Substitutions in a minibinder against arylsulfotransferase

The target is an arylsulfotransferase (ASST) from the PVC group.

Target sequence: MQSNSSPRNLLARSFFCIFALTVTLTSHADAADGPIKHRLVLAEYGKGPNRLLELDSDGKQVWEYTPPSTTVIFEVQPDGNILFGYGGKPTGVREITPRGVQVFDYVSKSMQVFGCSRLPNGNTLVAEQGPCQAVEVNSKGEVVHVTPLHTNQTEYHLQVRNIHKLANGNILAAHEGEGAVREVDPDGNVLWEYTGVENVGDAQRLENGNTLISCGTQKRVIEVTPDKKIAWEFGAGDAPELNITWVSSIQQLKNGNLIVGNFLRGQESKGAHAFEVTRDKKVVWKWDDHSLIKSLTTVRVIEE

Starting binder sequence: MDEKAVEDFFDFLFDKFPRLKDSELGNFLYQFVKQLALDGKLTEEDIREFRERLARIGIDIDEETILRAFREEFRR

Folding the sequences together gives this model.
Amino acid sequence: MQSNSSPRNLLARSFFCIFALTVTLTSHADAADGPIKHRLVLAEYGKGPNRLLELDSDGKQVWEYTPPSTTVIFEVQPDGNILFGYGGKPTGVREITPRGVQVFDYVSKSMQVFGCSRLPNGNTLVAEQGPCQAVEVNSKGEVVHVTPLHTNQTEYHLQVRNIHKLANGNILAAHEGEGAVREVDPDGNVLWEYTGVENVGDAQRLENGNTLISCGTQKRVIEVTPDKKIAWEFGAGDAPELNITWVSSIQQLKNGNLIVGNFLRGQESKGAHAFEVTRDKKVVWKWDDHSLIKSLTTVRVIEE
Amino acid sequence: MDEKAVEDFFDFLFDKFPRLKDSELGNFLYQFVKQLALDGKLTEEDIREFRERLARIGIDIDEETILRAFREEFRR
């Protein structure tokens, strides 16, 4: 986003006689001084219908899409397309345009898929529950690599949620029911793990080497160092008014703030579906429209 | 199938098994059954799968009890 409605040129009002540059100050810092507004994409899930929605910056629905089965995790692509897992009957990964046109579909033979991501090489990483593995799929839908993932969970819904391929080629996986985050090499050897984070939905490696973790039932987001110390935490006790119930998604914005999805399971008329928090733990934005949706899992702000 | 019948069945199930009510799996199973029922695709085999998944997390409820609950709802 280029908020370039520049505070045009108070300096041009100086008494200097030099016109090397015409500097016009119009409105100062208009986006920074006004209320924060976000375009959102979200996955409604829970007691309401399961659908993908986009909202404009005024909270008005722009489009919706009914996935072929349960969708809880998606990724907004640079071109605006939506890549999402669908788990149930059928199960797989699909990419759609914002108008709902299918441009990619991989039908998985596994029991269930939620986690997925598009890779820089154009392939798609898929978290397959049942066999508990990460598969890489090319643009033709062919599996080109399989990385086994470790699990202590026989119920496949509890095995793995989101996964990401790291710059070093390893896979970072969130093991929901086990409450573990693991980095594995392409052969599935565990290189790093963090445990005790009950019902983890997502984990993201940050550029500083720390790992950001959504701790669902623990009602918090944590950031942990490579040596497994908690460097930062935000949870229900920090902002009781949000009614943090199950932390379902995290997005770090370019400015360093976090957008947090709050799955209001069993709390479907109280609190915020999503919020933005600064690293100083100040809540600077929230979205709580209970007339539009009952609850969500993944929410993403579209940064311009 | 009537959306209320699904709601009533899961209200009963969650009252009997509070850990399921408090779990993400419980919510997913509700969504799974609800979607199949509303689409007219719910089968006895789906009910067997549902029971097997509950058993994997230590919830033991026999298949016939589940099937009977759905058959009773269809008569209303």

Every effect described here comes from a computed assessment of a predicted interface, so neither structures nor outcomes are measured.

Trial 1. The backbone of binder Asp22, in helix 2, hydrogen bonds to target Arg265. What does D22S do to the starting design, our first baseline?

Result. Predicted affinity is lower, and the baseline stays. The variant cannot be placed reliably on the target. Serine has the same backbone groups, so the old contact does not explain the loss.

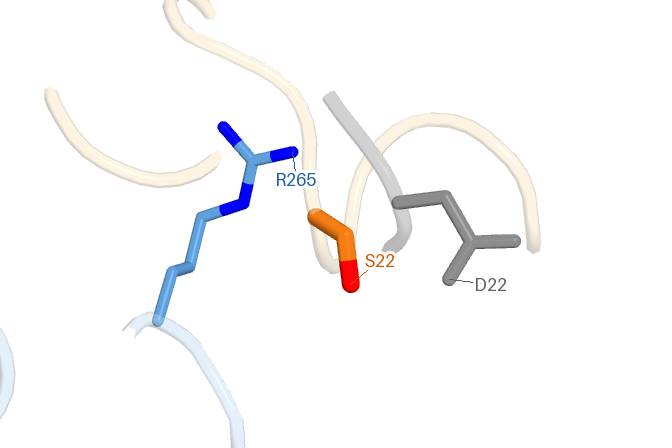
D22S overlaid on the baseline pose near target Arg265, with the old side chain gray, the new one orange and the target blue. Each close-up shows one of several predicted models, with close polar atoms joined by dashes; the text follows the consensus of the predictions, so the two can differ.

Trial 2. Binder Lys34, in helix 3, only grazes target Lys47. How does K34D fare?

Result. The predicted effect is negative, with no dependable binding geometry, so Lys34 stays. Such a faint contact offers no clear reason.

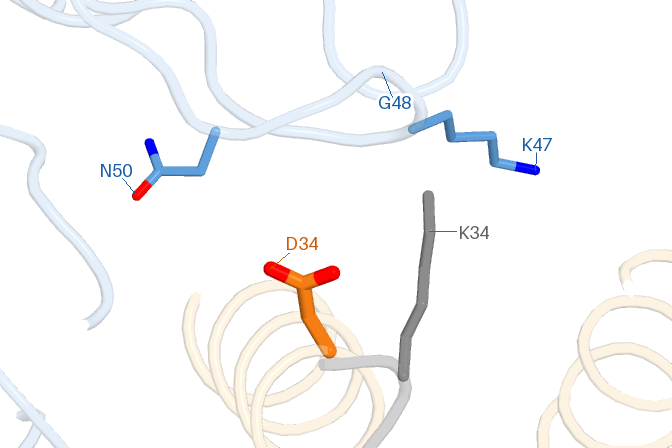
K34D overlaid on the baseline pose, with target Lys47, Gly48 and Asn50.

Trial 3. Binder Asp46, in helix 4, forms a salt bridge with target Lys89. What follows from D46Y?

Result. Predicted affinity is much higher, and this becomes the baseline. Tyr46 rests against target Lys89, suggesting that a ring along the lysine's hydrocarbon stem serves better here than a charge. Elsewhere, binder Arg56 gains a backbone hydrogen bond to target Thr154, while binder Asn27 loses its hydrogen bond to target Tyr45.

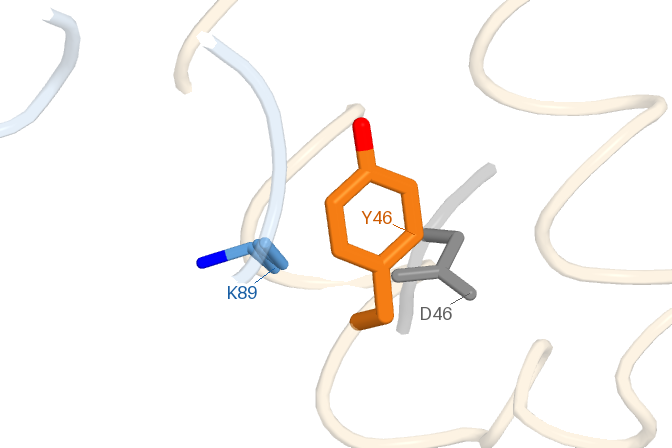
D46Y with target Lys89.

Trial 4. Binder Phe32, in helix 3, lies against target Gly88 and Lys89, and binder Arg56, in helix 4, has its backbone bond to target Thr154. What happens with F32W and R56Q together?

Result. The pair is expected to reduce affinity greatly and is dropped. No reliable complex emerges. Tryptophan may crowd the target loop, or glutamine may lack arginine's reach and charge, but their effects cannot be separated.

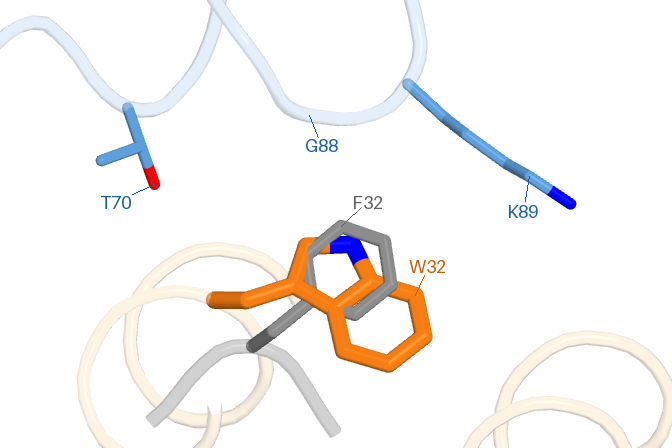
F32W with target Thr70, Gly88 and Lys89.

Trial 5. In helix 4, binder Tyr46 leans on target Lys89, and binder Glu49 forms a salt bridge with the same lysine. What do Y46E and E49P do?

Result. The predicted effect is strongly negative, the binder's placement is uncertain, and the baseline holds. Both partners of the lysine change at once, and proline may also disrupt the helix, so neither substitution alone can be blamed.

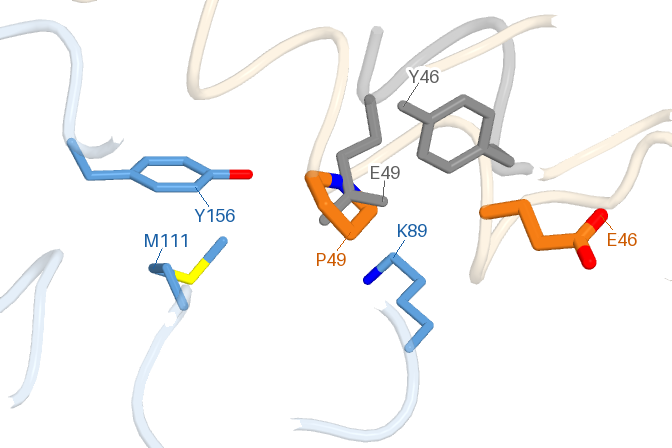
Y46E and E49P overlaid on the baseline pose, with target Lys89, Met111 and Tyr156.

Trial 6. Binder Arg53, in helix 4, sits against target Glu155 and Tyr156, with a salt bridge to the first and a hydrogen bond to the second. What is the effect of R53M?

Result. Predicted affinity is far lower, with no trustworthy pose, and Arg53 is retained. Methionine is long and flexible but cannot replace arginine's charge or hydrogen bond donors, which probably accounts for the loss.

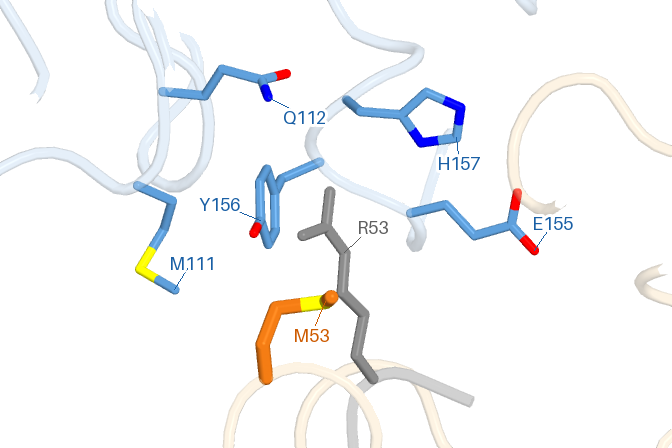
R53M with target Gln112, Glu155, Tyr156 and neighbouring residues.

Trial 7. In helix 3, binder Glu24 hydrogen bonds to target Tyr45 and His157 and nestles against Tyr45, Trp246 and Arg265, while binder Gln31 has no consistent contact. How do E24M and Q31H fare together?

Result. They are expected to reduce affinity, and neither is kept. Met24 lies against target Trp246 and Phe263, while His31 meets target Tyr45 and Gly46 and hydrogen bonds to the glycine's backbone. The binder shifts, and its Glu49 loses the salt bridge to target Lys89. The lost polar contacts may outweigh the gains, though neither substitution is tested alone.

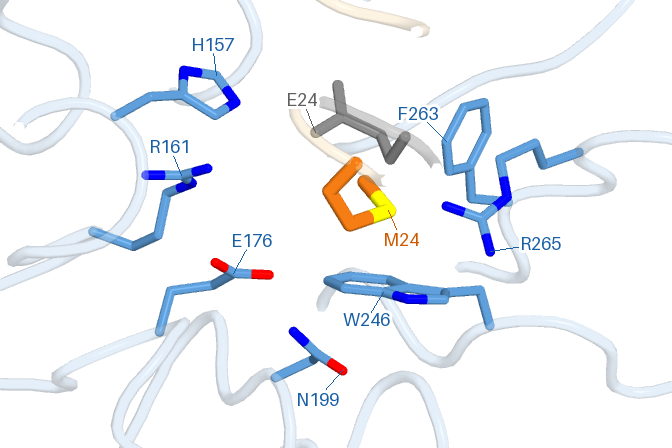
E24M with target residues including His157, Trp246, Phe263 and Arg265.

Trial 8. Binder Ser23, in a loop, makes a backbone hydrogen bond to target Arg265, and binder Tyr46 rests on target Lys89. What comes of S23D with Y46S?

Result. The predicted effect is strongly negative, so the baseline is unchanged. The variant has no well-defined position on the target. Losing the tyrosine ring is a plausible cause, but the loop substitution could also contribute.

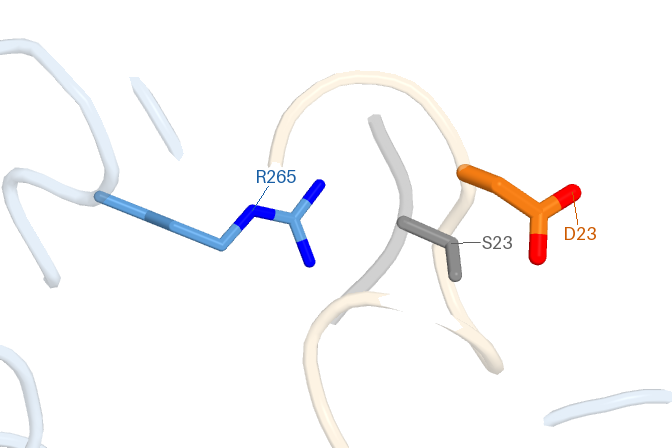
S23D with target Arg265.

Trial 9. Binder Asn27, in helix 3, makes only glancing contact with target Gly46 and Arg265. What does N27D do?

Result. This substitution is expected to enhance affinity and joins the baseline. Asp27 forms a salt bridge with target Arg265, so the likely benefit is a complementary charge on a side chain of nearly the same shape. Meanwhile, binder Arg56 replaces binder Arg53 as a hydrogen bond partner of target Tyr156.

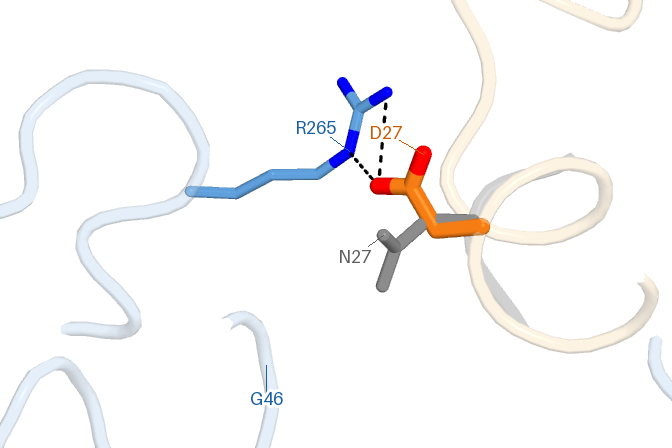
N27D with target Gly46 and Arg265.

Trial 10. Binder Arg53 now hydrogen bonds to target Gln112 and still lies against target Glu155 in a salt bridge. How does R53M fare on this baseline?

Result. Predicted affinity is again far lower, and arginine stays. Met53 merely brushes target Tyr156. The binder moves, breaking the hydrogen bonds from its Ser23 to target Arg265 and from its Glu24 to target Tyr45. Arginine's polar contacts therefore seem to help position the whole binder.

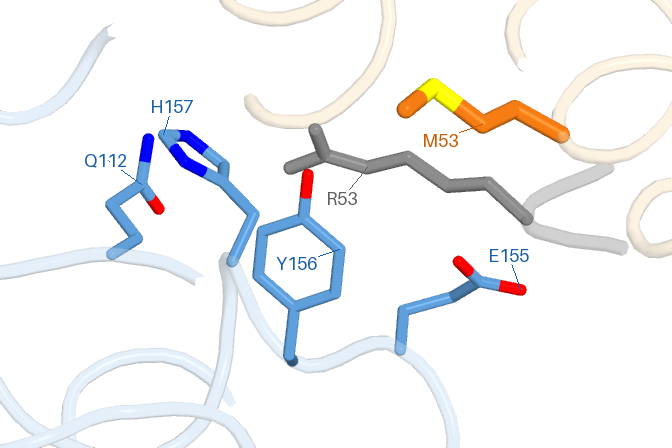
R53M with target Gln112, Glu155, Tyr156 and His157.

Trial 11. Binder Glu49 pairs with target Lys89 in a salt bridge. What happens with E49W?

Result. The substitution is expected to reduce affinity sharply and is discarded. Without a reliable pose the new contacts are unknown, but the missing charge, the added bulk or both may be responsible. An acid-to-aromatic exchange favored at position 46 does not carry over to 49, even beside the same lysine.

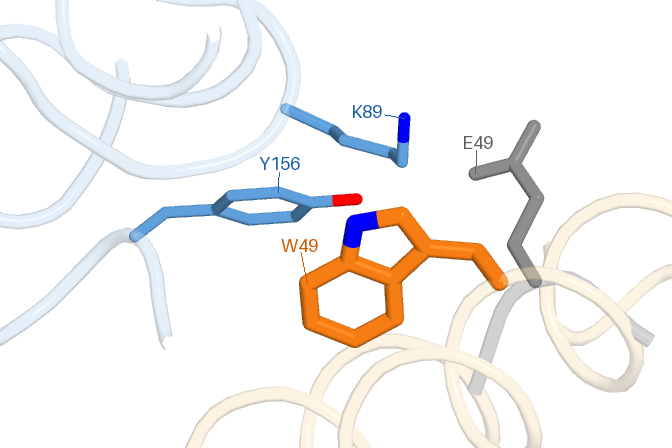
E49W overlaid on the baseline pose, with target Lys89 and Tyr156.

Trial 12. Binder Lys34 has no persistent contact with the target in this baseline. What is the effect of K34R?

Result. Predicted affinity is essentially unchanged, and the baseline keeps lysine. Arg34 finds no steady partner either, and it preserves the positive charge, which probably explains the neutral outcome.

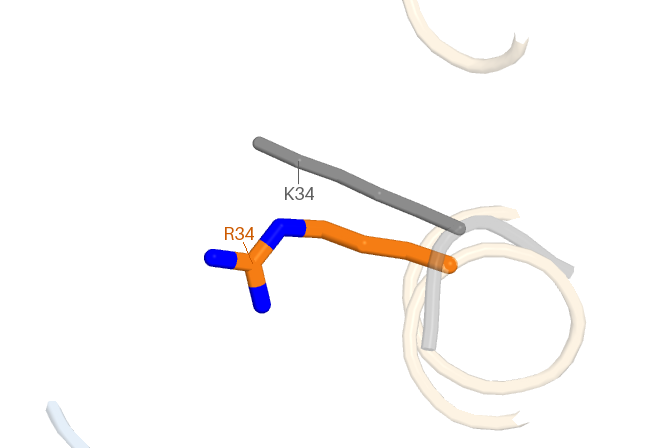
K34R, with no target residue near enough to be drawn.

Trial 13. Binder Asp22 has its backbone hydrogen bond to target Arg265, and binder Phe32 lies against target Gly88 and Lys89. What do D22S and F32N do together?

Result. The predicted effect is positive, and both enter the baseline. Ser22 keeps the backbone bond, while Asn32 only skims target Thr70 and Gly88. Binder Lys21 gains a backbone hydrogen bond to target Arg265, and binder Glu24 gains a salt bridge with target Arg161, although it also nears the like charge of target Glu176. A smaller residue at 32 may let the binder settle differently. D22S alone is unfavorable in trial 1, but on another baseline, so the credit belongs to the pair.

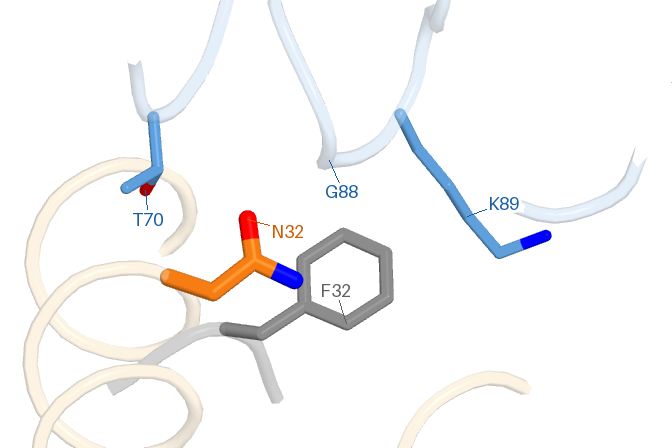
F32N with target Thr70, Gly88 and Lys89.

Trial 14. Binder Glu24 hydrogen bonds to target Tyr45 and His157, fits against Tyr45, Trp246 and Phe263, and pairs with Arg161 close to Glu176. What follows from E24S?

Result. The predicted effect is about neutral, and Glu24 stays. Ser24 hydrogen bonds to target His157, Arg161 and Glu176 and touches Trp246. Binder Glu7 and Asp11 gain salt bridges with target Lys47, while binder Tyr46 loses its packing against target Lys89. New bonds and relief from charge repulsion may balance what is lost.

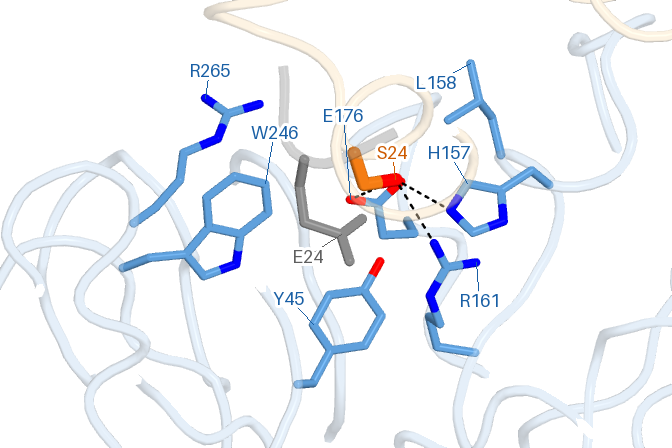
E24S with target residues including His157, Arg161, Glu176 and Trp246.

The best design comes from trial 13 and carries D22S, N27D, F32N and D46Y. Its modelled interface is confident, and its predicted affinity is far higher than that of the start.

Final sequence: MDEKAVEDFFDFLFDKFPRLKSSELGDFLYQNVKQLALDGKLTEEYIREFRERLARIGIDIDEETILRAFREEFRR

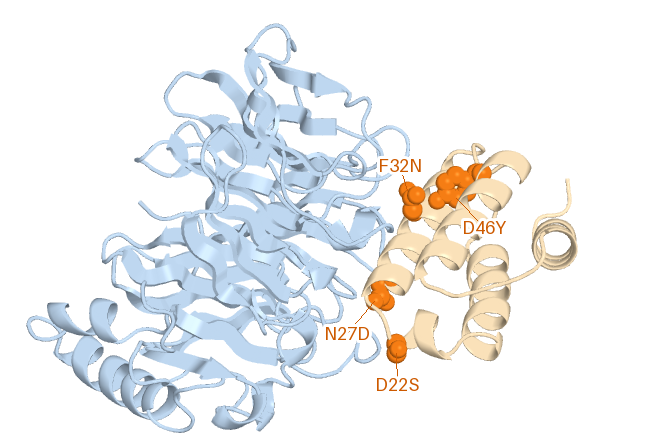
The final complex, with the target pale blue, the binder pale orange and side chains that differ from the start as orange spheres.

On binder helix 4, the predictions favor arginine at 53 to engage target Glu155 and Gln112, and two different partners for target Lys89: tyrosine at 46 and glutamate at 49. Binder Arg56 adds contacts along target Thr154 to Tyr156. At target Arg265, they favor aspartate at binder position 27, alongside backbone hydrogen bonds from positions 21 to 23. Binder position 24 appears to suit a hydrogen bonding side chain, either glutamate or serine, and asparagine at 32 is favored together with serine at 22. Binder Phe28 fits among target Tyr45, Phe114 and His157, though no trial tests it.

The predictions argue against methionine at binder position 53, tryptophan at 49 and aspartate at 34. Proline at 49, tryptophan at 32, methionine at 24 and removal of the ring at 46 also look unfavorable, with less certainty because each comes with a second substitution.